Target: pyridoxamine 5'-phosphate oxidase from Nocardioidaceae (possibly one domain of it), MSVVTSLERLDQDQCAGLLAAGVYGRLVLLADGRPEIVPVNYTTHAGAAWVRTSPGSLLDRYADGAALLLEVDHVDHERAHGWSVVARGRGERVSDEELRSADLHFPGPPRWVRHDDAAWVRLRWDELTGRRTGSGWDLTHGLPVRRASR
Starting design: a nanobody, numbered sequentially along the chain, QVQLQESGGGLVQAGGSLRVSCAASGRTEDLAMMAWFRQAPGKEREFLAAMILGGLAIYGDSVRGRFTISRDYAKNSVDLQLDGLRPEDTAVYYCAAILIKFGGDPFGQYYYWGQGTQVTVSS

Computed backbone of the complex, before any changes:
């Protein structure tokens, strides 16, 4: 017997908190009119998601001035809970000077891009949306929020 | 390895509607996005719409308002509803699937393409 609708909307503070707790996400953009989805390591700071990428990459070439979407999710298979958050906004190329003044610390693997070869993009979001699933429904998606060790 | 099967193409008169469907099978646990493209004879392949897992839709500018992408979770498929069809919509419609691996080395996206389904709109 099916028991409960599983999807609840998250408010803005919940979305921001989950986004800040995440380390990896999926960044979506149009490159030459073609959708691309790219795995990224990110951190949040000052209302933006900051992403390190390689010089010459899709993000380096196409993200400045583009509409961007960052999706972040987590699934706790043991408790059959989960969540997803989507940040939408416009991408901006970040100069070395801006990066240095922001004093960023990235959670997660620091070696995706060599430090001396890095290019940087940030998504300054103007919309956050999020959903979570409760017990008794979608066992393969969604989690309640915890600030988790990785 | 992901396999894609398009269906739902055919012949329709101008002003009519069709629904094309793309079912994904195989190793789909890393599936991140499914998208529809089309290619008319002599033209470049054109992006139409994409569905990100999580239910978010993105549309190309040329088809916004006429075409609707939706997900069928039971069939593990993504459908594109084609309304208000015109002869210039005649093309082969292609499905693409994009997988994202976070735990692999390297991190990456993997593109898979279907064989396409023909849509022909008569005047």
């Amino acid at each position: 017997m099916s028991v409960v609708t599983s999807l609840e909307r998250l408010d803005q503070d919940q979305c921001a908190g989950l986004l800040a707790a995440g380390v990896y996400g999926r960044l979506v953009l149009l490159a030459d009119g073609r959708p691309e989805i790219v795995p990224v390591n990110y951190t949040t700071h000052a209302g933006a998601a900051w992403v390190r990428t390689s010089p010459g990459s899709l993000l380096d070439r196409y993200a400045d001035g583009a509409a961007l979407l960052l999706e972040v999710d987590h699934v706790d298979h043991e408790r059959a809970h989960g969540w997803s958050v989507v940040a939408r906004g416009r991408g901006e190329r970040v100069s070395d000077e801006e990066l240095r003044s922001a004093d960023l610390h990235f959670p997660g693997p620091p070696r995706w891009v060599r430090h001396d070869d890095a290019a940087w993009v940030r998504l300054r979001w103007d919309e956050l949306t999020g959903r979570r699933t409760g017990s008794g429904w979608d066992l393969t998606h969604g989690l309640p929020v915890r600030r988790a060790s990785r | 390895q992901v396999q894609l099967q398009e269906s739902g193409g055919g012949l329709v008169q101008a002003g009519g509607s069709l629904r094309v469907s793309c079912a994904a099978s195989g190793r789909t646990e890393d599936l991140a996005m499914m998208a529809w493209f089309r290619q008319a004879p002599g033209k470049e392949r054109e992006f139409l719409a994409a569905m990100i897992l999580g239910g978010l839709a993105i549309y190309g500018d040329s088809v916004r308002g006429r075409f609707t992408i939706s997900r069928d979770y039971a069939k593990n498929s993504v459908d594109l509803q084609l309304d208000g069809l015109r002869p210039e919509d005649t093309a082969v419609y292609y499905c693409a699937a994009i997988l994202i691996k976070f735990g692999g080395d390297p991190f990456g996206q993997y593109y898979y393409w279907g064989q396409g389904t023909q849509v022909t709109v008569s005047s």

The structures and effects described here are all computational: a structure prediction model's view of the interface, not an assay, decided whether each variant counted as better or worse.

## Variant 1: F102L

Carrying F102L, the binder was predicted to bind far worse than the reference, here the starting design. Phe102 sat in CDR3 and packed against Tyr24, Gly25, Arg26 and Pro39 of the target. Leu102 could not be placed with confidence, so no replacement contacts can be read. Leucine is greasy but smaller and not aromatic, and the loss of the ring's broad surface probably contributed. The starting design remained the reference.

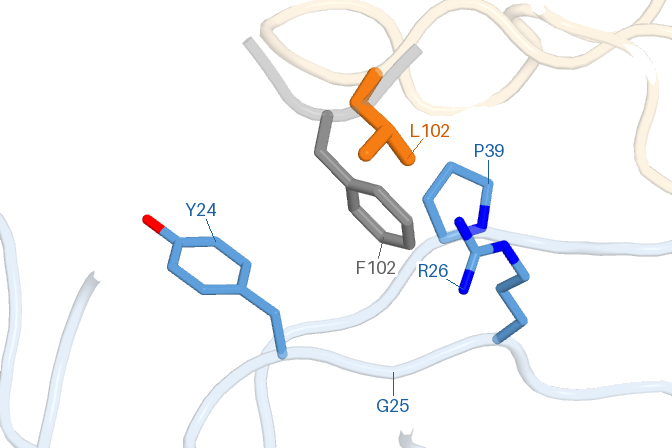
F102L, with the old side chain in gray, the new one in orange and target residues Tyr24, Gly25, Arg26 and Pro39 in blue. Throughout, dashed lines are the polar contacts of just the one model drawn; only those that persist from model to model count as bonds in the text.

## Variant 2: A32D

Basically, A32D pushed predicted binding sharply downward. Ala32, in CDR1, made only marginal contact with the target's Arg26 and Ile37. The modelled position of Asp32 was uncertain, so it is unclear what the new side chain met. One possible reason is that a charged group was poorly accommodated beside the greasy Ile37, although the nearby Arg26 might have been expected to welcome it. The starting design was kept.

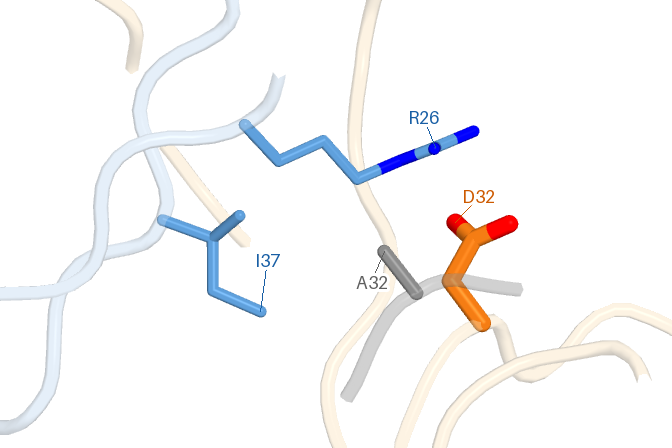
A32D beside target residues Arg26 and Ile37.

## Variant 3: I98L

In terms of predicted binding, I98L was a large step backward from the reference. Ile98, in CDR3, packed on the target's Ile37, while Leu98 had no reliable placement. The two side chains are equally greasy and equal in size, differing only in where they branch. Polarity therefore cannot account for the result; sensitivity to side-chain shape is a plausible inference, but the contacts do not demonstrate it. The reference was unchanged.

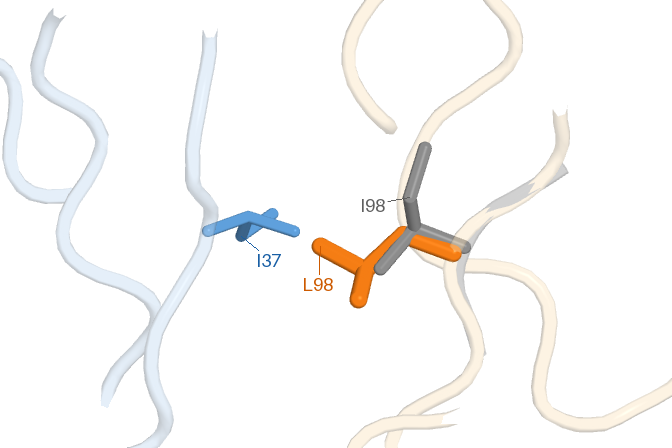
I98L, laid onto the earlier pose, beside target residue Ile37.

## Variant 4: A50Y/F102L/G108F

Modeling suggested that, upon A50Y/F102L/G108F, the binder lost much of its affinity for the target. Ala50, in CDR2, had no steady target contact; Phe102 held its CDR3 packing on Tyr24, Gly25, Arg26 and Pro39; and Gly108, also in CDR3, only grazed Pro39. None of the three new side chains was placed reliably. F102L alone had already been predicted to be far worse, so it probably contributed here too. What the bulky aromatics at positions 50 and 108 added cannot be separated. The starting design stayed in place.

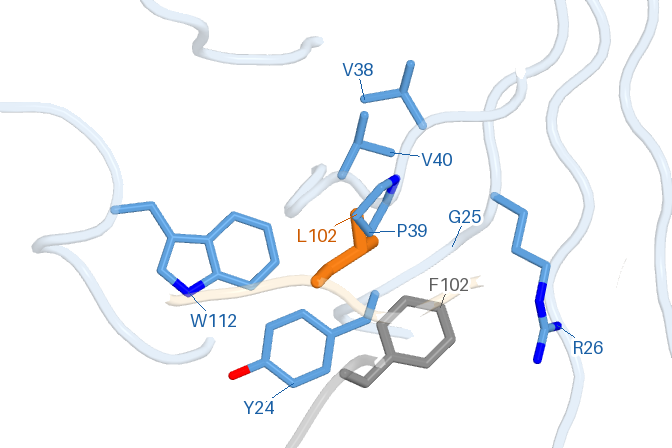
F102L from the triple variant, laid onto the earlier pose, near target residues Tyr24, Arg26, Pro39 and Trp112.

## Variant 5: I98P

Under I98P, binding to the target was predicted to be far worse. The swap replaced the same CDR3 isoleucine that packed on the target's Ile37, and Pro98 could not be positioned with confidence. Proline is also nonpolar, but its shape is different and its ring is rigid. Together with the result for I98L, this suggests that greasy character alone was not enough at position 98 in the starting design, which remained the reference.

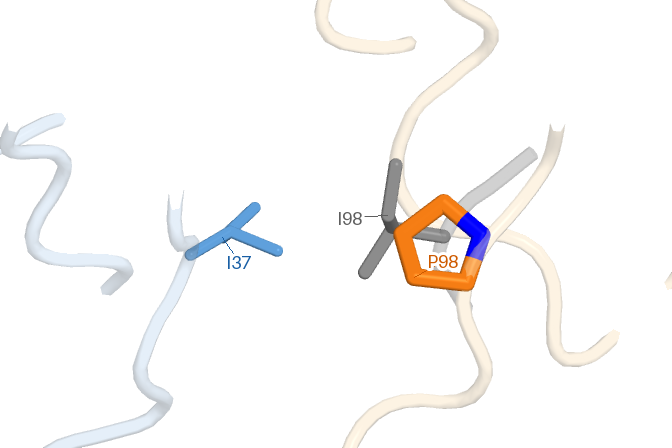
I98P beside target residue Ile37.

## Variant 6: L56F/I98F/F107G

Carrying L56F/I98F/F107G, the binder was predicted to bind worse than the reference. In the starting design, Leu56 of CDR2 packed on the target's Leu69 and Val86, Ile98 on Ile37, and Phe107 of CDR3 on Trp112. The new residues had no dependable placement. F107G removed a whole aromatic side chain while the other two swaps added bulk, so either kind of change could have been harmful, and no single swap can be blamed. The starting design was retained.

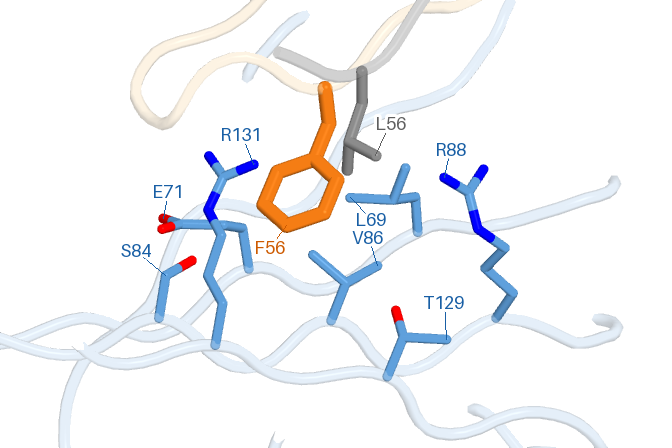
L56F from the triple variant, near target residues Leu69, Val86 and Arg131.

## Variant 7: I100V

Basically, I100V pushed predicted binding upward. Ile100, in CDR3, packed on the target's Ile37, Val38 and Pro39. Val100 kept Ile37 and Pro39 but gave up Val38, which was instead covered by the binder's Gln109 as the pose shifted. Valine is as greasy as isoleucine and slightly smaller, so it may have let the loop settle more favorably while preserving most of the packing. The I100V design became the new reference.

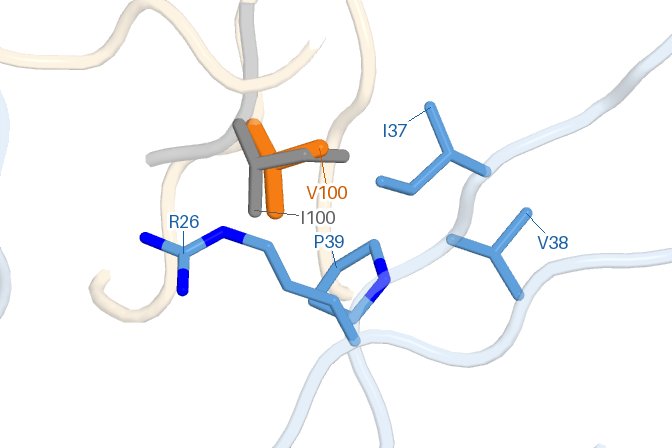
I100V beside target residues Ile37, Val38 and Pro39.

## Variant 8: Q109N

In terms of predicted binding, Q109N was an improvement over the reference. Gln109, in CDR3, had packed on the target's Val38. Asn109 packed on Glu36 instead, with its backbone hydrogen-bonded to Glu36 and its side chain hydrogen-bonded to the backbone of Ile37. The pose shifted: Pro106 gained a backbone-to-backbone hydrogen bond with Leu58, and Phe107 packed on Gly56 and Ser57. In exchange, Ile98 and Val100 lost Ile37, and Phe102 lost Tyr24. The shorter amide probably suited this polar stretch of backbone better. Q109N was carried forward alongside I100V.

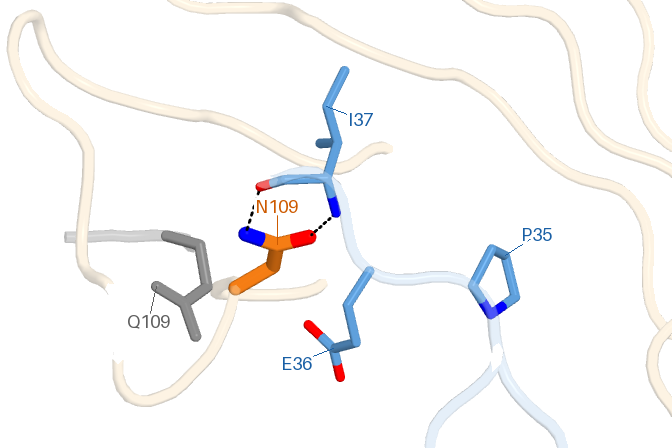
Q109N, with the old binder laid onto the new pose, beside target residues Pro35, Glu36 and Ile37.

## Variant 9: A32D

Modeling suggested that, upon A32D, the binder retained its affinity for the target, ranking about level with the reference. In this pose Ala32 packed on the target's Ile37; Asp32 gave up that contact and formed a salt bridge with Arg26, while the pose shifted. Plausibly, the attraction between opposite charges offset the lost greasy packing. The same swap had been predicted to be far worse in the starting design, so its effect depended on the surrounding pose. It was not carried forward.

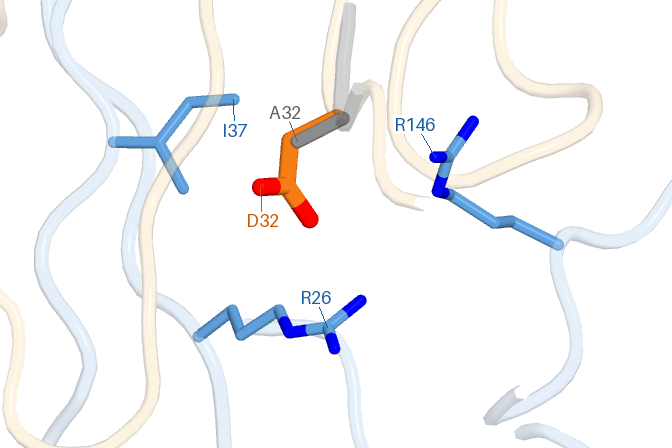
A32D, with the old binder laid onto the new pose, near target residues Arg26, Ile37 and Arg146.

## Variant 10: G103D

Under G103D, predicted binding to the target was essentially unaffected. Gly103, in CDR3, lay at the margin of the target's Pro39 and Trp112. Asp103 formed a hydrogen bond to Trp112 through its backbone, not its new side chain. Elsewhere, Met33 packed on Glu36 and Phe37 on Pro35. These apparent gains came with no clear predicted benefit, and the contacts do not explain why. The reference stayed as it was.

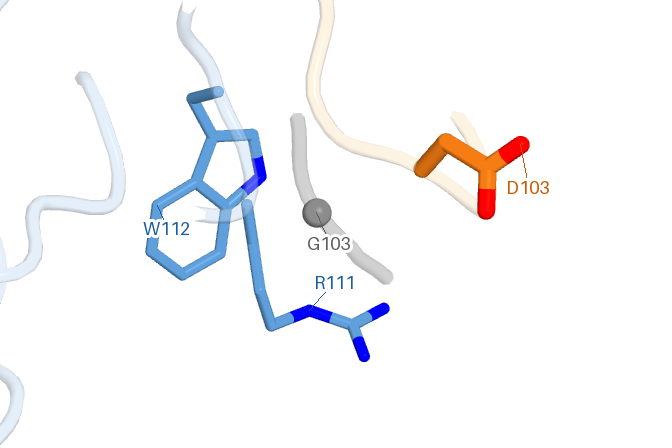
G103D near target residues Arg111 and Trp112.

## Variant 11: Y111Q

Carrying Y111Q, the binder was predicted to bind far worse than the reference. Tyr111, in CDR3, packed on the target's Arg34, and its side chain hydrogen-bonded to the backbone of Pro35. Gln111 could not be placed reliably. Glutamine can still form hydrogen bonds but has no aromatic ring, so the missing ring is a likely part of the loss. The reference kept Tyr111.

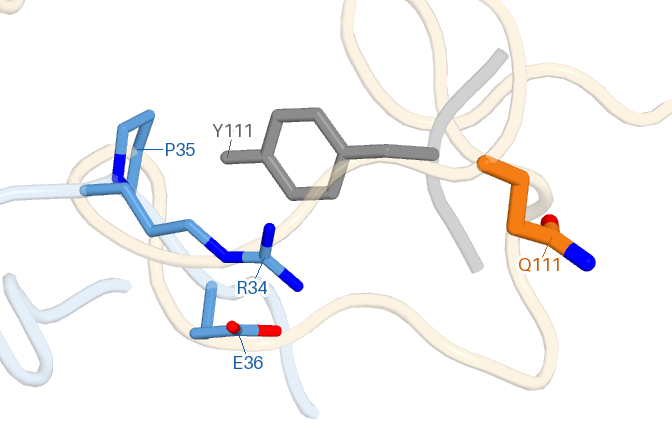
Y111Q, laid onto the earlier pose, beside target residues Arg34, Pro35 and Glu36.

## Variant 12: G54I/L56V/Y110V

Basically, G54I/L56V/Y110V pushed predicted binding upward. Gly54, in CDR2, had made no steady contact; Ile54 packed on the target's Glu71, and its backbone hydrogen-bonded to Arg131. At position 56, also in CDR2, valine kept the packing on Val86 but lost Leu69, which Ile58 now covered. Position 110, in CDR3, had no steady target contact before or after. The pose shifted, and Met33 gained Val28. Added greasy surface in CDR2 may have helped, but the three swaps were not tested apart. All three were carried forward in a new reference.

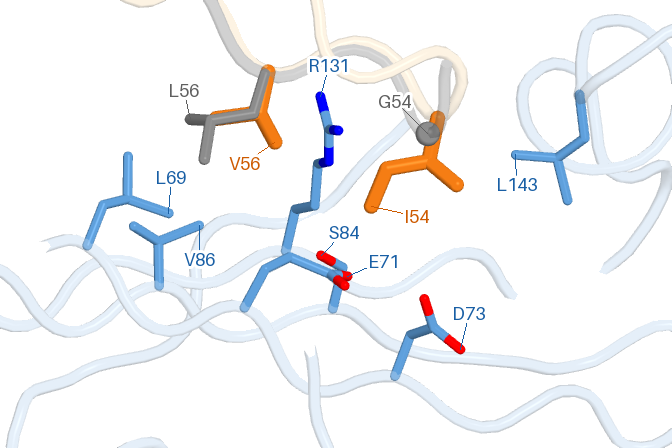
G54I and L56V, with the old binder laid onto the new pose, near target residues Leu69, Glu71, Val86 and Arg131.

## Variant 13: I54N/P106Y/Y111Q

In terms of predicted binding, I54N/P106Y/Y111Q was a large step backward from the reference. Asn54 did find polar partners, hydrogen-bonding to the target's Glu71 and Asp73 and keeping the backbone bond to Arg131. Tyr106 lost the backbone link to Leu58 that Pro106 had made, and Gln111 only skimmed Arg34, Pro35 and Glu36. Phe37 also lost Arg34, and Phe107 lost Gly56 and Ser57. Y111Q alone had been far worse in the previous reference, so losing the tyrosine ring probably mattered again; the shares of the other two swaps are unknown. The reference was unchanged.

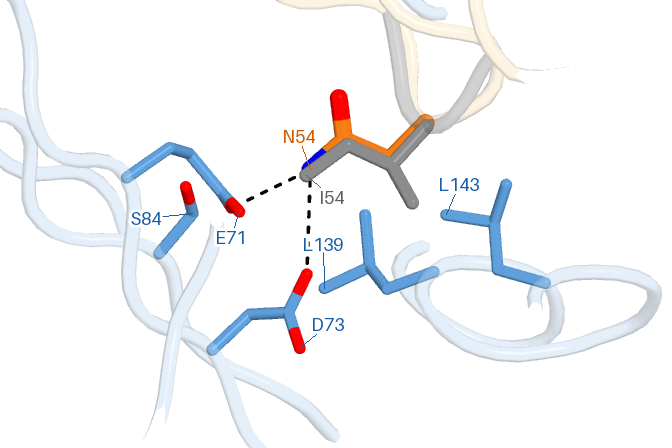
I54N from the triple variant, near target residues Glu71, Asp73 and Leu143.

## Variant 14: Y111N

Modeling suggested that, upon Y111N, the binder lost much of its affinity for the target. Tyr111 had again packed on Arg34 and hydrogen-bonded through its side chain to the backbone of Pro35, whereas Asn111 had no trustworthy position. Like glutamine, asparagine is polar but smaller than tyrosine and not aromatic, which fits the inference that hydrogen-bonding ability alone could not replace the ring. Tyr111 was kept.

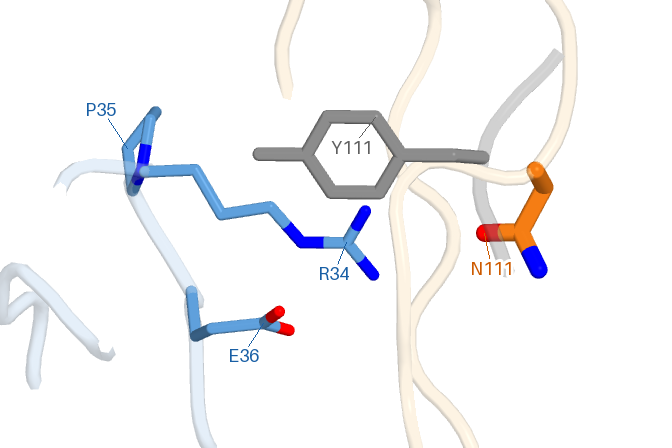
Y111N, laid onto the earlier pose, beside target residues Arg34, Pro35 and Glu36.

## Variant 15: A32D

Under A32D, predicted binding to the target was about the same as for the reference. This time Asp32 kept the packing on the target's Ile37 that Ala32 had made and added a salt bridge with Arg150, while Val100 regained Ile37. The extra charge pairing brought no clear predicted gain; its benefit may have been cancelled by the cost of burying a charge, though the contacts do not settle this. The reference kept Ala32.

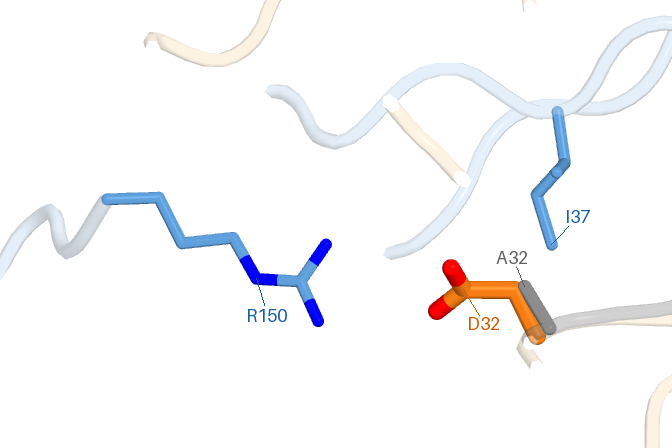
A32D near target residues Ile37 and Arg150.

## The best design

The best design overall was the reference established by G54I/L56V/Y110V, which also carried I100V and Q109N. It was predicted to bind far better than the starting design.

Best design: QVQLQESGGGLVQAGGSLRVSCAASGRTEDLAMMAWFRQAPGKEREFLAAMILIGVAIYGDSVRGRFTISRDYAKNSVDLQLDGLRPEDTAVYYCAAILVKFGGDPFGNVYYWGQGTQVTVSS

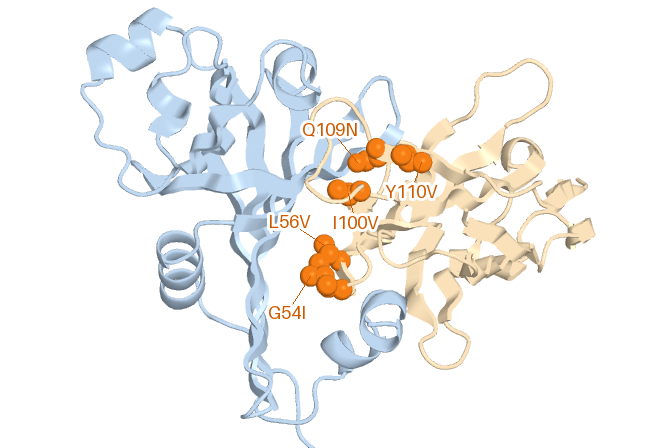
The whole complex, with the target in pale blue, the binder in pale orange and the side chains that differ from the starting design as orange spheres.

## What this target wants from a binder

The predictions favor a mostly greasy binding surface with a few well-placed polar groups. Met33, Ile52, Ile54, Val56 and Ile58 together covered a strand surface that includes Val28, Ile37, Leu69 and Val86, with Ile54 reaching Glu71. Branched, nonpolar side chains at 54 and 56 are favored as a pair, although neither was tested alone. Framework residues Phe37 and Phe47 added packing around Leu30, Arg34 and Pro35.

In CDR3, Tyr111 is the clearest requirement: a ring that packs on Arg34 and a polar group that reaches the Pro35 backbone. Glutamine and asparagine were each predicted to be far worse there, so small polar substitutes are best avoided. Position 109 favors asparagine over glutamine, next to Glu36 and Ile37, and position 100 favors valine over isoleucine. Pro106 and Phe107 contacted the Gly56 to Leu58 stretch, but their individual importance remains unproven.

Some lessons hold only for the pose in which they were tested. Replacing Ile98 with leucine or proline, or Phe102 with leucine, was strongly disfavored in the starting design, but neither position was retested after the pose shifted. Position 32 accepted alanine or aspartate in the later designs, yet aspartate was strongly disfavored at the start. New salt bridges there, like the extra backbone hydrogen bond seen with G103D, brought no clear predicted gain, so an added contact should not be assumed to mean better binding.